# Editing a nanobody against a Prochlorococcus DUF3143 protein

The target was a DUF3143 domain-containing protein from Prochlorococcus, and the sequence used may represent just one domain. The binding site lay mostly on β-strands, where exposed backbone ran among hydrophobic and charged side chains.

Target sequence: MFPSDTPINQHSLQALELWLKDLGATQDIENLSKWNLLLSNWNATIVFEQDDLSVIWESGGKLTKRLFSYCINREDIENAILQGP

Starting nanobody (VHH) sequence: EVQLLESGGGEVQPGGSLRLSCAASGFTVSNYGMSWYRQAPGKQREWVSYIDTANTIFYAESVKGRFTISRDNAKNTLYLQMSSLRAEDTAVYYCAKLDESETEYDIEDAIDVWGQGTLVTVKP

The two are predicted to dock like this:
Amino acid sequence: MFPSDTPINQHSLQALELWLKDLGATQDIENLSKWNLLLSNWNATIVFEQDDLSVIWESGGKLTKRLFSYCINREDIENAILQGP
Amino acid sequence: EVQLLESGGGEVQPGGSLRLSCAASGFTVSNYGMSWYRQAPGKQREWVSYIDTANTIFYAESVKGRFTISRDNAKNTLYLQMSSLRAEDTAVYYCAKLDESETEYDIEDAIDVWGQGTLVTVKP
Repeated sequence: MFPSDTPINQHSLQALELWLKDLGATQDIENLSKWNLLLSNWNATIVFEQDDLSVIWESGGKLTKRLFSYCINREDIENAILQGP
Repeated sequence: EVQLLESGGGEVQPGGSLRLSCAASGFTVSNYGMSWYRQAPGKQREWVSYIDTANTIFYAESVKGRFTISRDNAKNTLYLQMSSLRAEDTAVYYCAKLDESETEYDIEDAIDVWGQGTLVTVKP
């Protein structure tokens, strides 16, 4: 697959699924576009939407949402997800 | 004019159930994130549930497994089905609409319209 400094929209679906699986995320059984990633300080929900990649972080009843353009490099999105809101 | 009108509140015995409705006008409910909040007397307003435009659903830990958020697009209405009600669920419940045009935001900060509230009282 493409290097991590490649925009998300240039990855195959399989490459993106492997990326999230390797990151430790689990795919939702009923919504295959939805992934859950449990982090030490947050519970992250990652959703491949039509125009953007959506991330919602939950901690202590607070939810923070961020949208990422599919033109952003995979490594930049990965770093943002892991760092938290 | 965008408006939210809650209904369905009332008195209920512990362990009982209620369904709250939030009728929306001036916008299509499925095009926006929607949320329920509640405020008990003397306490701060607290988040209860959220459903986003992709139908991803979140619940506060205190209500998880007992409350269900949903919406009926034909009726342009958001619902909160409450079951196994407890005394601590007594509160005024508010429906809220989010303006999700921002690329990064705390969900509560994105709320642009609140309903007037409906009172739920769980009898001792």

All structures and binding outcomes here were computed by a model, and none was measured in an experiment. Residues are numbered sequentially along each chain, not by an antibody scheme.

In the starting model, the binder's CDR3 loop lay alongside a target strand, with binder T103, Y105 and I107 hydrogen-bonded backbone to backbone with target L67, K65 and L63, respectively. CDR2 and framework residue W47 covered neighbouring parts of the target. Each round edited the best design so far, called the incumbent.

## Round 1: Y50R/D52T

Here Y50R/D52T lowered predicted binding. In the incumbent's CDR2, Y50 had grazed target I56, L63 and K65, while D52 had sat near the similarly charged target E49.

The variant could not be placed reliably on the target, so its contacts were unknown. Removing a repulsion between acids looked helpful, but an arginine near target K65 may have introduced a different one. The starting design remained the incumbent.

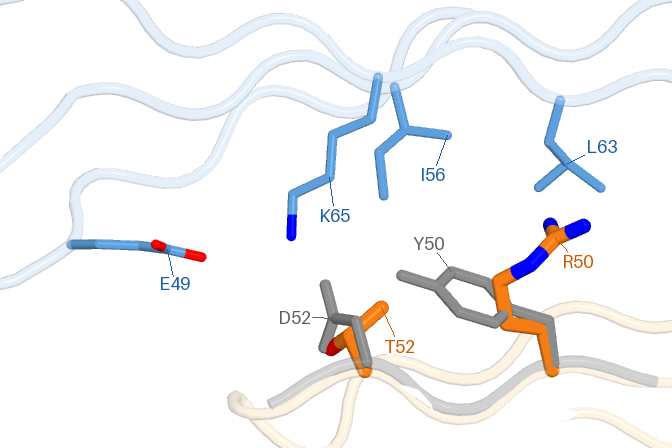
Y50R/D52T laid onto the earlier design's pose, with old side chains in gray, new ones in orange, and target E49, I56, L63 and K65 in blue. Here and below, any dashes link polar atoms that lie close in one sampled model; a bond that most other predictions lack is treated as absent in the text.

## Round 2: Y105H

When Y105H was introduced into the incumbent, predicted binding was essentially unchanged. At this CDR3 position, both tyrosine and histidine rested against target K65 and hydrogen-bonded to its backbone. The smaller ring apparently did much the same job, and the edit was not kept.

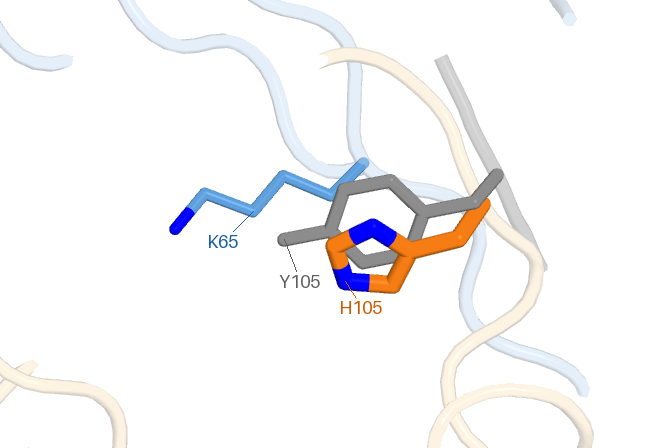
Y105H beside target K65.

## Round 3: Y105F/D106L

The model suggested that Y105F/D106L enhanced recognition of the target. Binder F105 preserved the backbone bond and packing with target K65. Binder D106 had formed a salt bridge with target K62 and a hydrogen bond to target T64, whereas L106 only brushed target L63 and T64.

Target K62 found a new salt-bridge partner in binder E108, which may have offset the loss of the aspartate. This round alone could not apportion the gain, and both edits entered the incumbent.

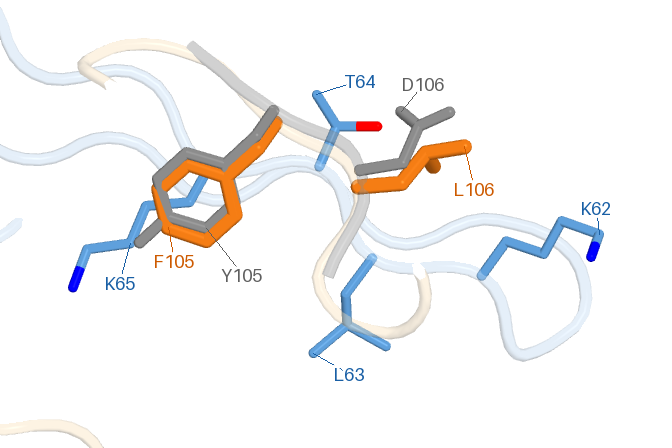
Y105F/D106L with target K62, L63, T64 and K65.

## Round 4: I107V

Carrying I107V, the binder formed a stronger predicted interaction than the incumbent did. Like isoleucine, valine at this CDR3 position lay against target L63 and bonded to its backbone, so the contacts did not explain the gain. Valine is one carbon smaller and well suited to strands, and may simply have fitted more easily. The edit was carried forward.

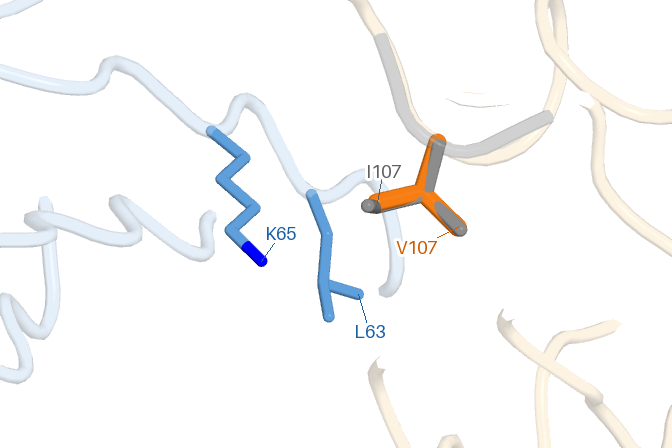
I107V with target L63 and K65.

## Round 5: A54L/F105H

For the A54L/F105H variant, the computed result was a large loss of binding relative to the incumbent. Binder A54 in CDR2 had touched target E49, and F105 had lain along target K65. No dependable complex emerged after the change.

Histidine had been tolerated at 105 in round 2, which cast suspicion on the bulkier leucine beside a charged residue. That earlier background was different, however, so the inference was tentative. Neither edit was kept.

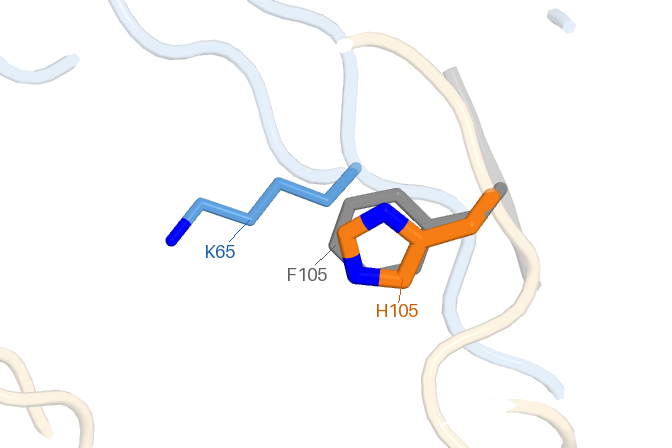
The F105H edit next to target K65.

## Round 6: D52Y/F105Q

With D52Y/F105Q, the direction of predicted binding was steeply downward. Although still close to target E49, the incumbent's D52 by now also formed a salt bridge with target K65. Tyrosine removed that charge, and glutamine removed the binder ring lying against the same lysine.

The model found no convincing arrangement for the variant, perhaps because K65 lost both kinds of support together. The incumbent stood.

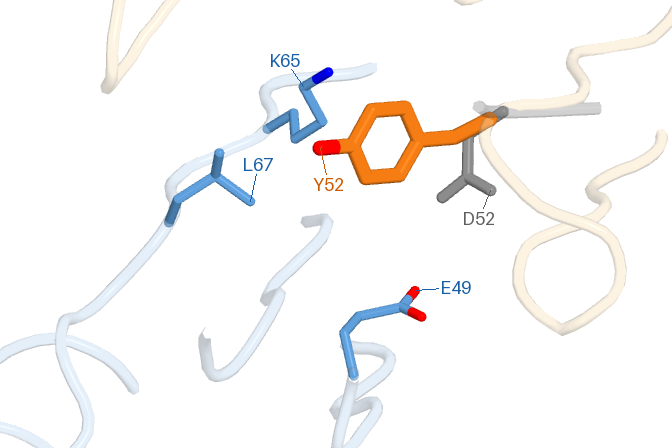
The D52Y edit among target E49, K65 and L67.

## Round 7: A54G/F105R

Here A54G/F105R sharply lowered predicted binding. Glycine took away the methyl group of binder A54, which had rested on target E49, and arginine put a positive charge where F105 had met target K65.

Added flexibility in CDR2 or charge repulsion in CDR3 could each have been responsible, but the variant's placement was too uncertain to interpret. Both edits were dropped.

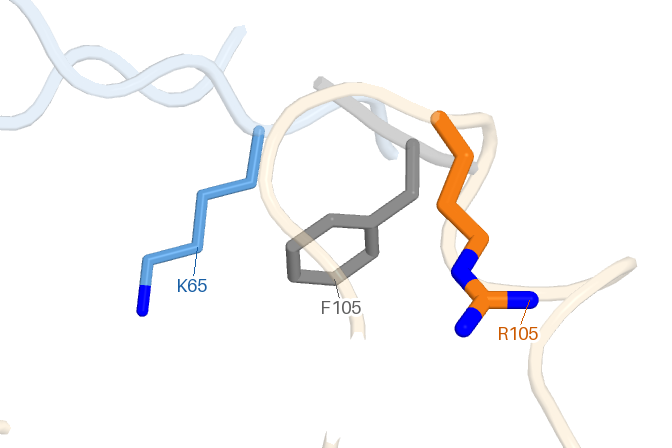
The F105R edit beside target K65.

## Round 8: T103F/V107M

When T103F/V107M was introduced, modelled binding was greatly weakened. Binder T103 and V107 had held the ends of the paired strand through backbone bonds to target L67 and L63.

Threonine and valine both branch at the β-carbon, which favours an extended backbone. Larger residues without that branch may have unsettled the pairing, although there was no trustworthy structure to confirm it. The incumbent was retained.

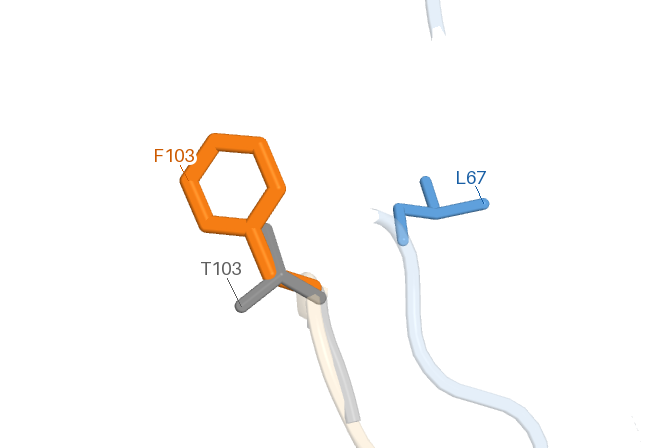
The T103F edit near target L67.

## Round 9: E104W/E108Y

The model suggested that E104W/E108Y severely hindered recognition. In the incumbent's CDR3, E104 had formed a salt bridge with target R66, and E108 with target K62.

Exchanging both acids for aromatic residues removed those charge pairings, and the binder no longer had a well-defined position. The cost of each edit could not be separated here, and the pair was discarded.

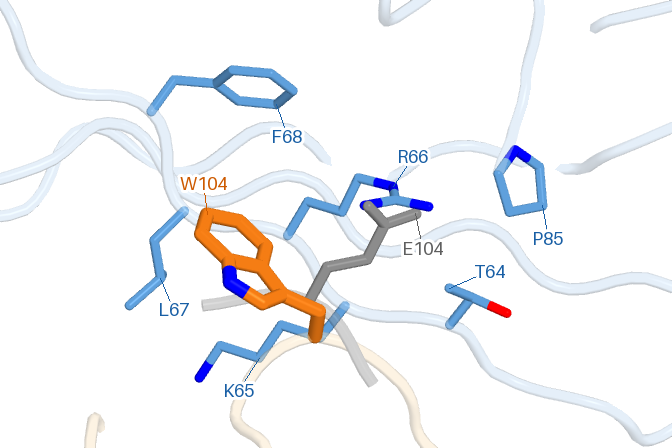
The E104W edit with target T64, K65, R66, L67, F68 and P85.

## Round 10: D52Q/F105E

Carrying D52Q/F105E, the binder was predicted to interact far more weakly than the incumbent. Target K65 had been paired with the charge of binder D52 and flanked by the ring of F105. The edits effectively moved the acid to position 105, and left the binding geometry unresolved.

A glutamate beside a lysine can look attractive, but much of lysine's side chain is hydrocarbon, which a ring may have suited better. The incumbent was unchanged.

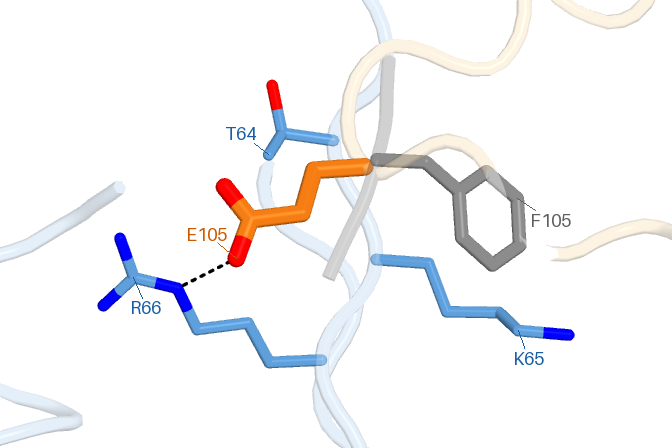
The F105E edit with target T64, K65 and R66.

## Round 11: E108L

For E108L, the result was a large predicted loss of binding. Binder E108 had supplied the salt bridge to target K62 since round 3. Leucine could not do so, and the model failed to settle on a complex.

As a single edit, this showed that the incumbent depended on E108, plausibly because L106 offered K62 no alternative acid. The glutamate stayed.

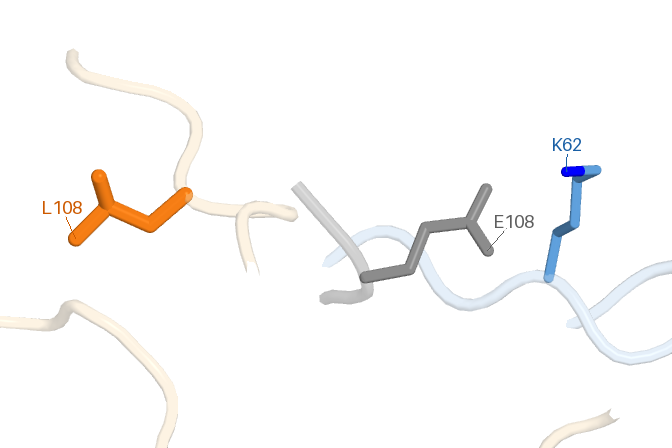
E108L laid onto the earlier design's pose, beside target K62.

## Round 12: T103Q/F105T

With T103Q/F105T, predicted binding moved far downward. The original binder residues had paired with the backbone of target L67 and K65, and the replacements gave no reliable contacts to inspect.

Glutamine and threonine can both make such backbone bonds, so the loss probably arose from the side chains, through a reduced strand preference at 103, the missing ring at 105, or both. Neither edit was adopted.

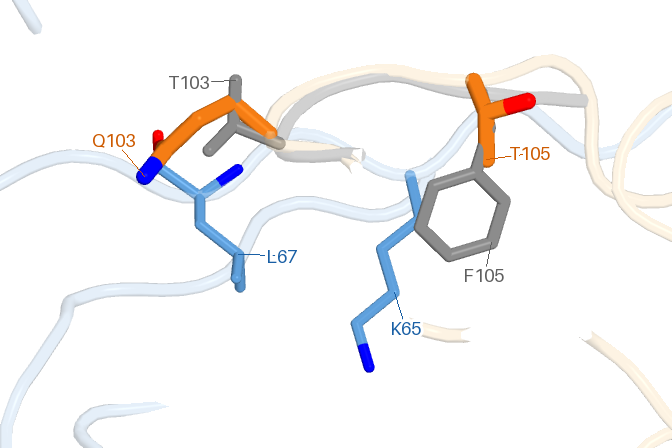
T103Q/F105T with target K65 and L67.

## Round 13: F105Y

Here F105Y lowered predicted binding. The restored tyrosine made the same backbone bond and packing contact with target K65, leaving no obvious structural cause. Its hydroxyl may have been costly to shield from water.

This reversion isolated a preference for phenylalanine in the incumbent and suggested that Y105F had contributed in round 3. F105 was retained.

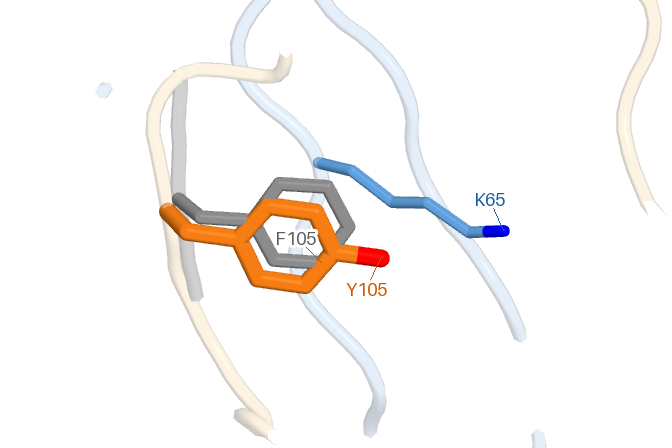
F105Y next to target K65.

## Round 14: F58T/V107F

When F58T/V107F was introduced, computed binding became much weaker. Binder F58 in CDR2 had covered target T45 and I56, but threonine reached only T45. The enlarged F107 now touched target I56 while keeping its packing and backbone bond with L63, and binder Y50 gained a hydrogen bond to target K65.

The new contacts did not rescue the design. Lost aromatic coverage at 58 or crowding at 107 may have outweighed them, and the variant was set aside.

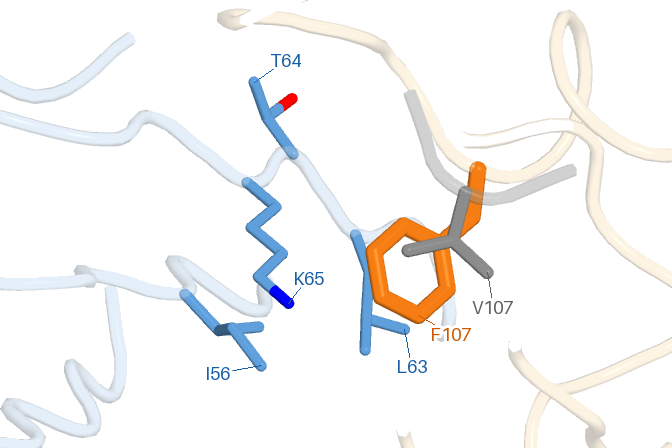
The V107F edit among target I56, L63, T64 and K65.

## Round 15: T103P

The model suggested that T103P strongly hindered recognition. Binder T103 had shared a backbone hydrogen bond with target L67. Proline lacks an amide hydrogen and restricts backbone shape, so it probably disrupted the strand pairing, though the variant could not be positioned with any certainty. Threonine was kept.

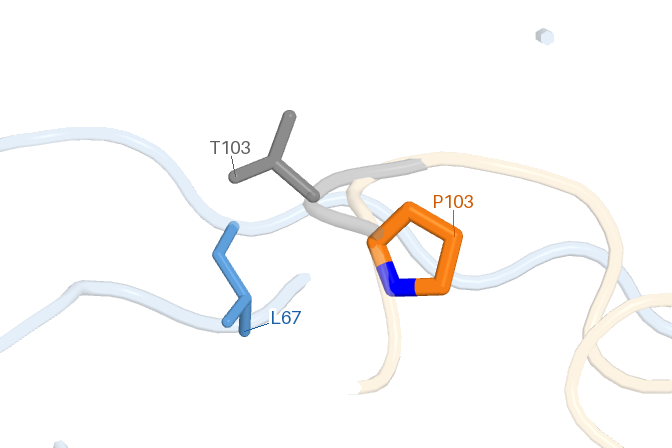
T103P beside target L67.

## Round 16: T56Y

Carrying T56Y, the binder formed a far weaker predicted interaction than the incumbent. T56 in CDR2 had made only glancing contact with target K34, V47 and E49, whereas tyrosine pressed against target N31 and V47.

That closer packing did not explain the loss. One possibility was that the large ring disturbed how the rest of CDR2 sat on the target. The edit was rejected.

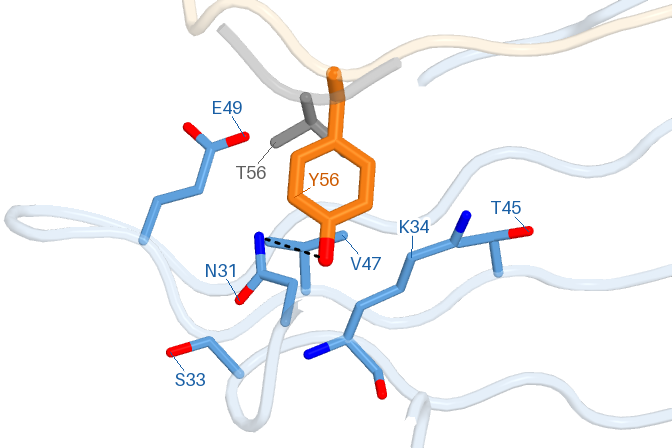
T56Y with target N31, S33, K34, T45, V47 and E49.

## Round 17: E104W/L106E

For E104W/L106E, the result was a predicted gain in binding over the incumbent. Binder W104 gave up the salt bridge to target R66 but still lay against that arginine and also reached target P85. Both residues offer good surfaces for a broad aromatic ring. Where L106 had only skimmed the target, E106 packed against K62 and formed a salt bridge with it, while binder E108 lost its own bridge.

E104W had also appeared in round 9, when neither 106 nor 108 was acidic. The contrast suggested that tryptophan was accommodated provided K62 had a partner, although its own contribution was never isolated. Both edits were kept.

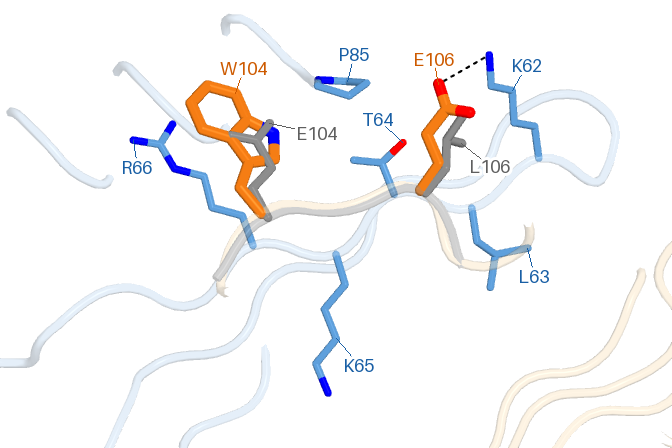
E104W/L106E with target K62, L63, T64, K65, R66 and P85.

## The best design

The round 17 variant was the best overall, with a confidently modelled interface and far better predicted binding than the start. Its net edits were E104W/Y105F/D106E/I107V, all in CDR3.

Final sequence: EVQLLESGGGEVQPGGSLRLSCAASGFTVSNYGMSWYRQAPGKQREWVSYIDTANTIFYAESVKGRFTISRDNAKNTLYLQMSSLRAEDTAVYYCAKLDESETWFEVEDAIDVWGQGTLVTVKP

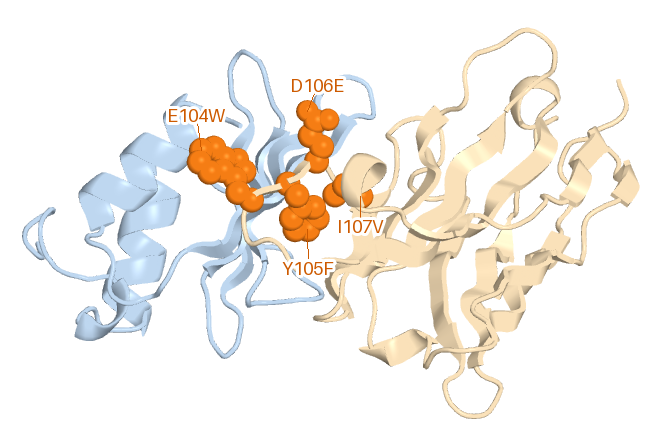
The final complex, with the target in pale blue, the binder in pale orange and side chains that differ from the start as orange spheres.

## What this target wants from a binder

The predictions favoured a CDR3 that paired as a strand with target L63, K65 and L67 through binder positions 107, 105 and 103. The preferred side chains were a compact valine at 107, phenylalanine at 105 and threonine at 103. Tryptophan at 104, against target R66 and P85, was favoured together with E106.

They also favoured acidic partners for the lysines on that strand. Every incumbent paired target K62 with an acid at binder 106 or 108, and the best design met target K65 with D52 and E100. In CDR2, it retained the small A54 and T56 beside target E49 and K34, and the aromatic F58 over target T45 and I56, while binder W47 and Y50 covered target L63.

The clearest things to avoid, judging by predictions for single edits, were proline at 103, a bulky tyrosine at 56, the removal of K62's acidic partner and, less severely, tyrosine at 105. Paired edits argued more tentatively against non-aromatic residues at 105, larger ones at 103 or 107, and replacing binder Y50, D52, A54 or F58.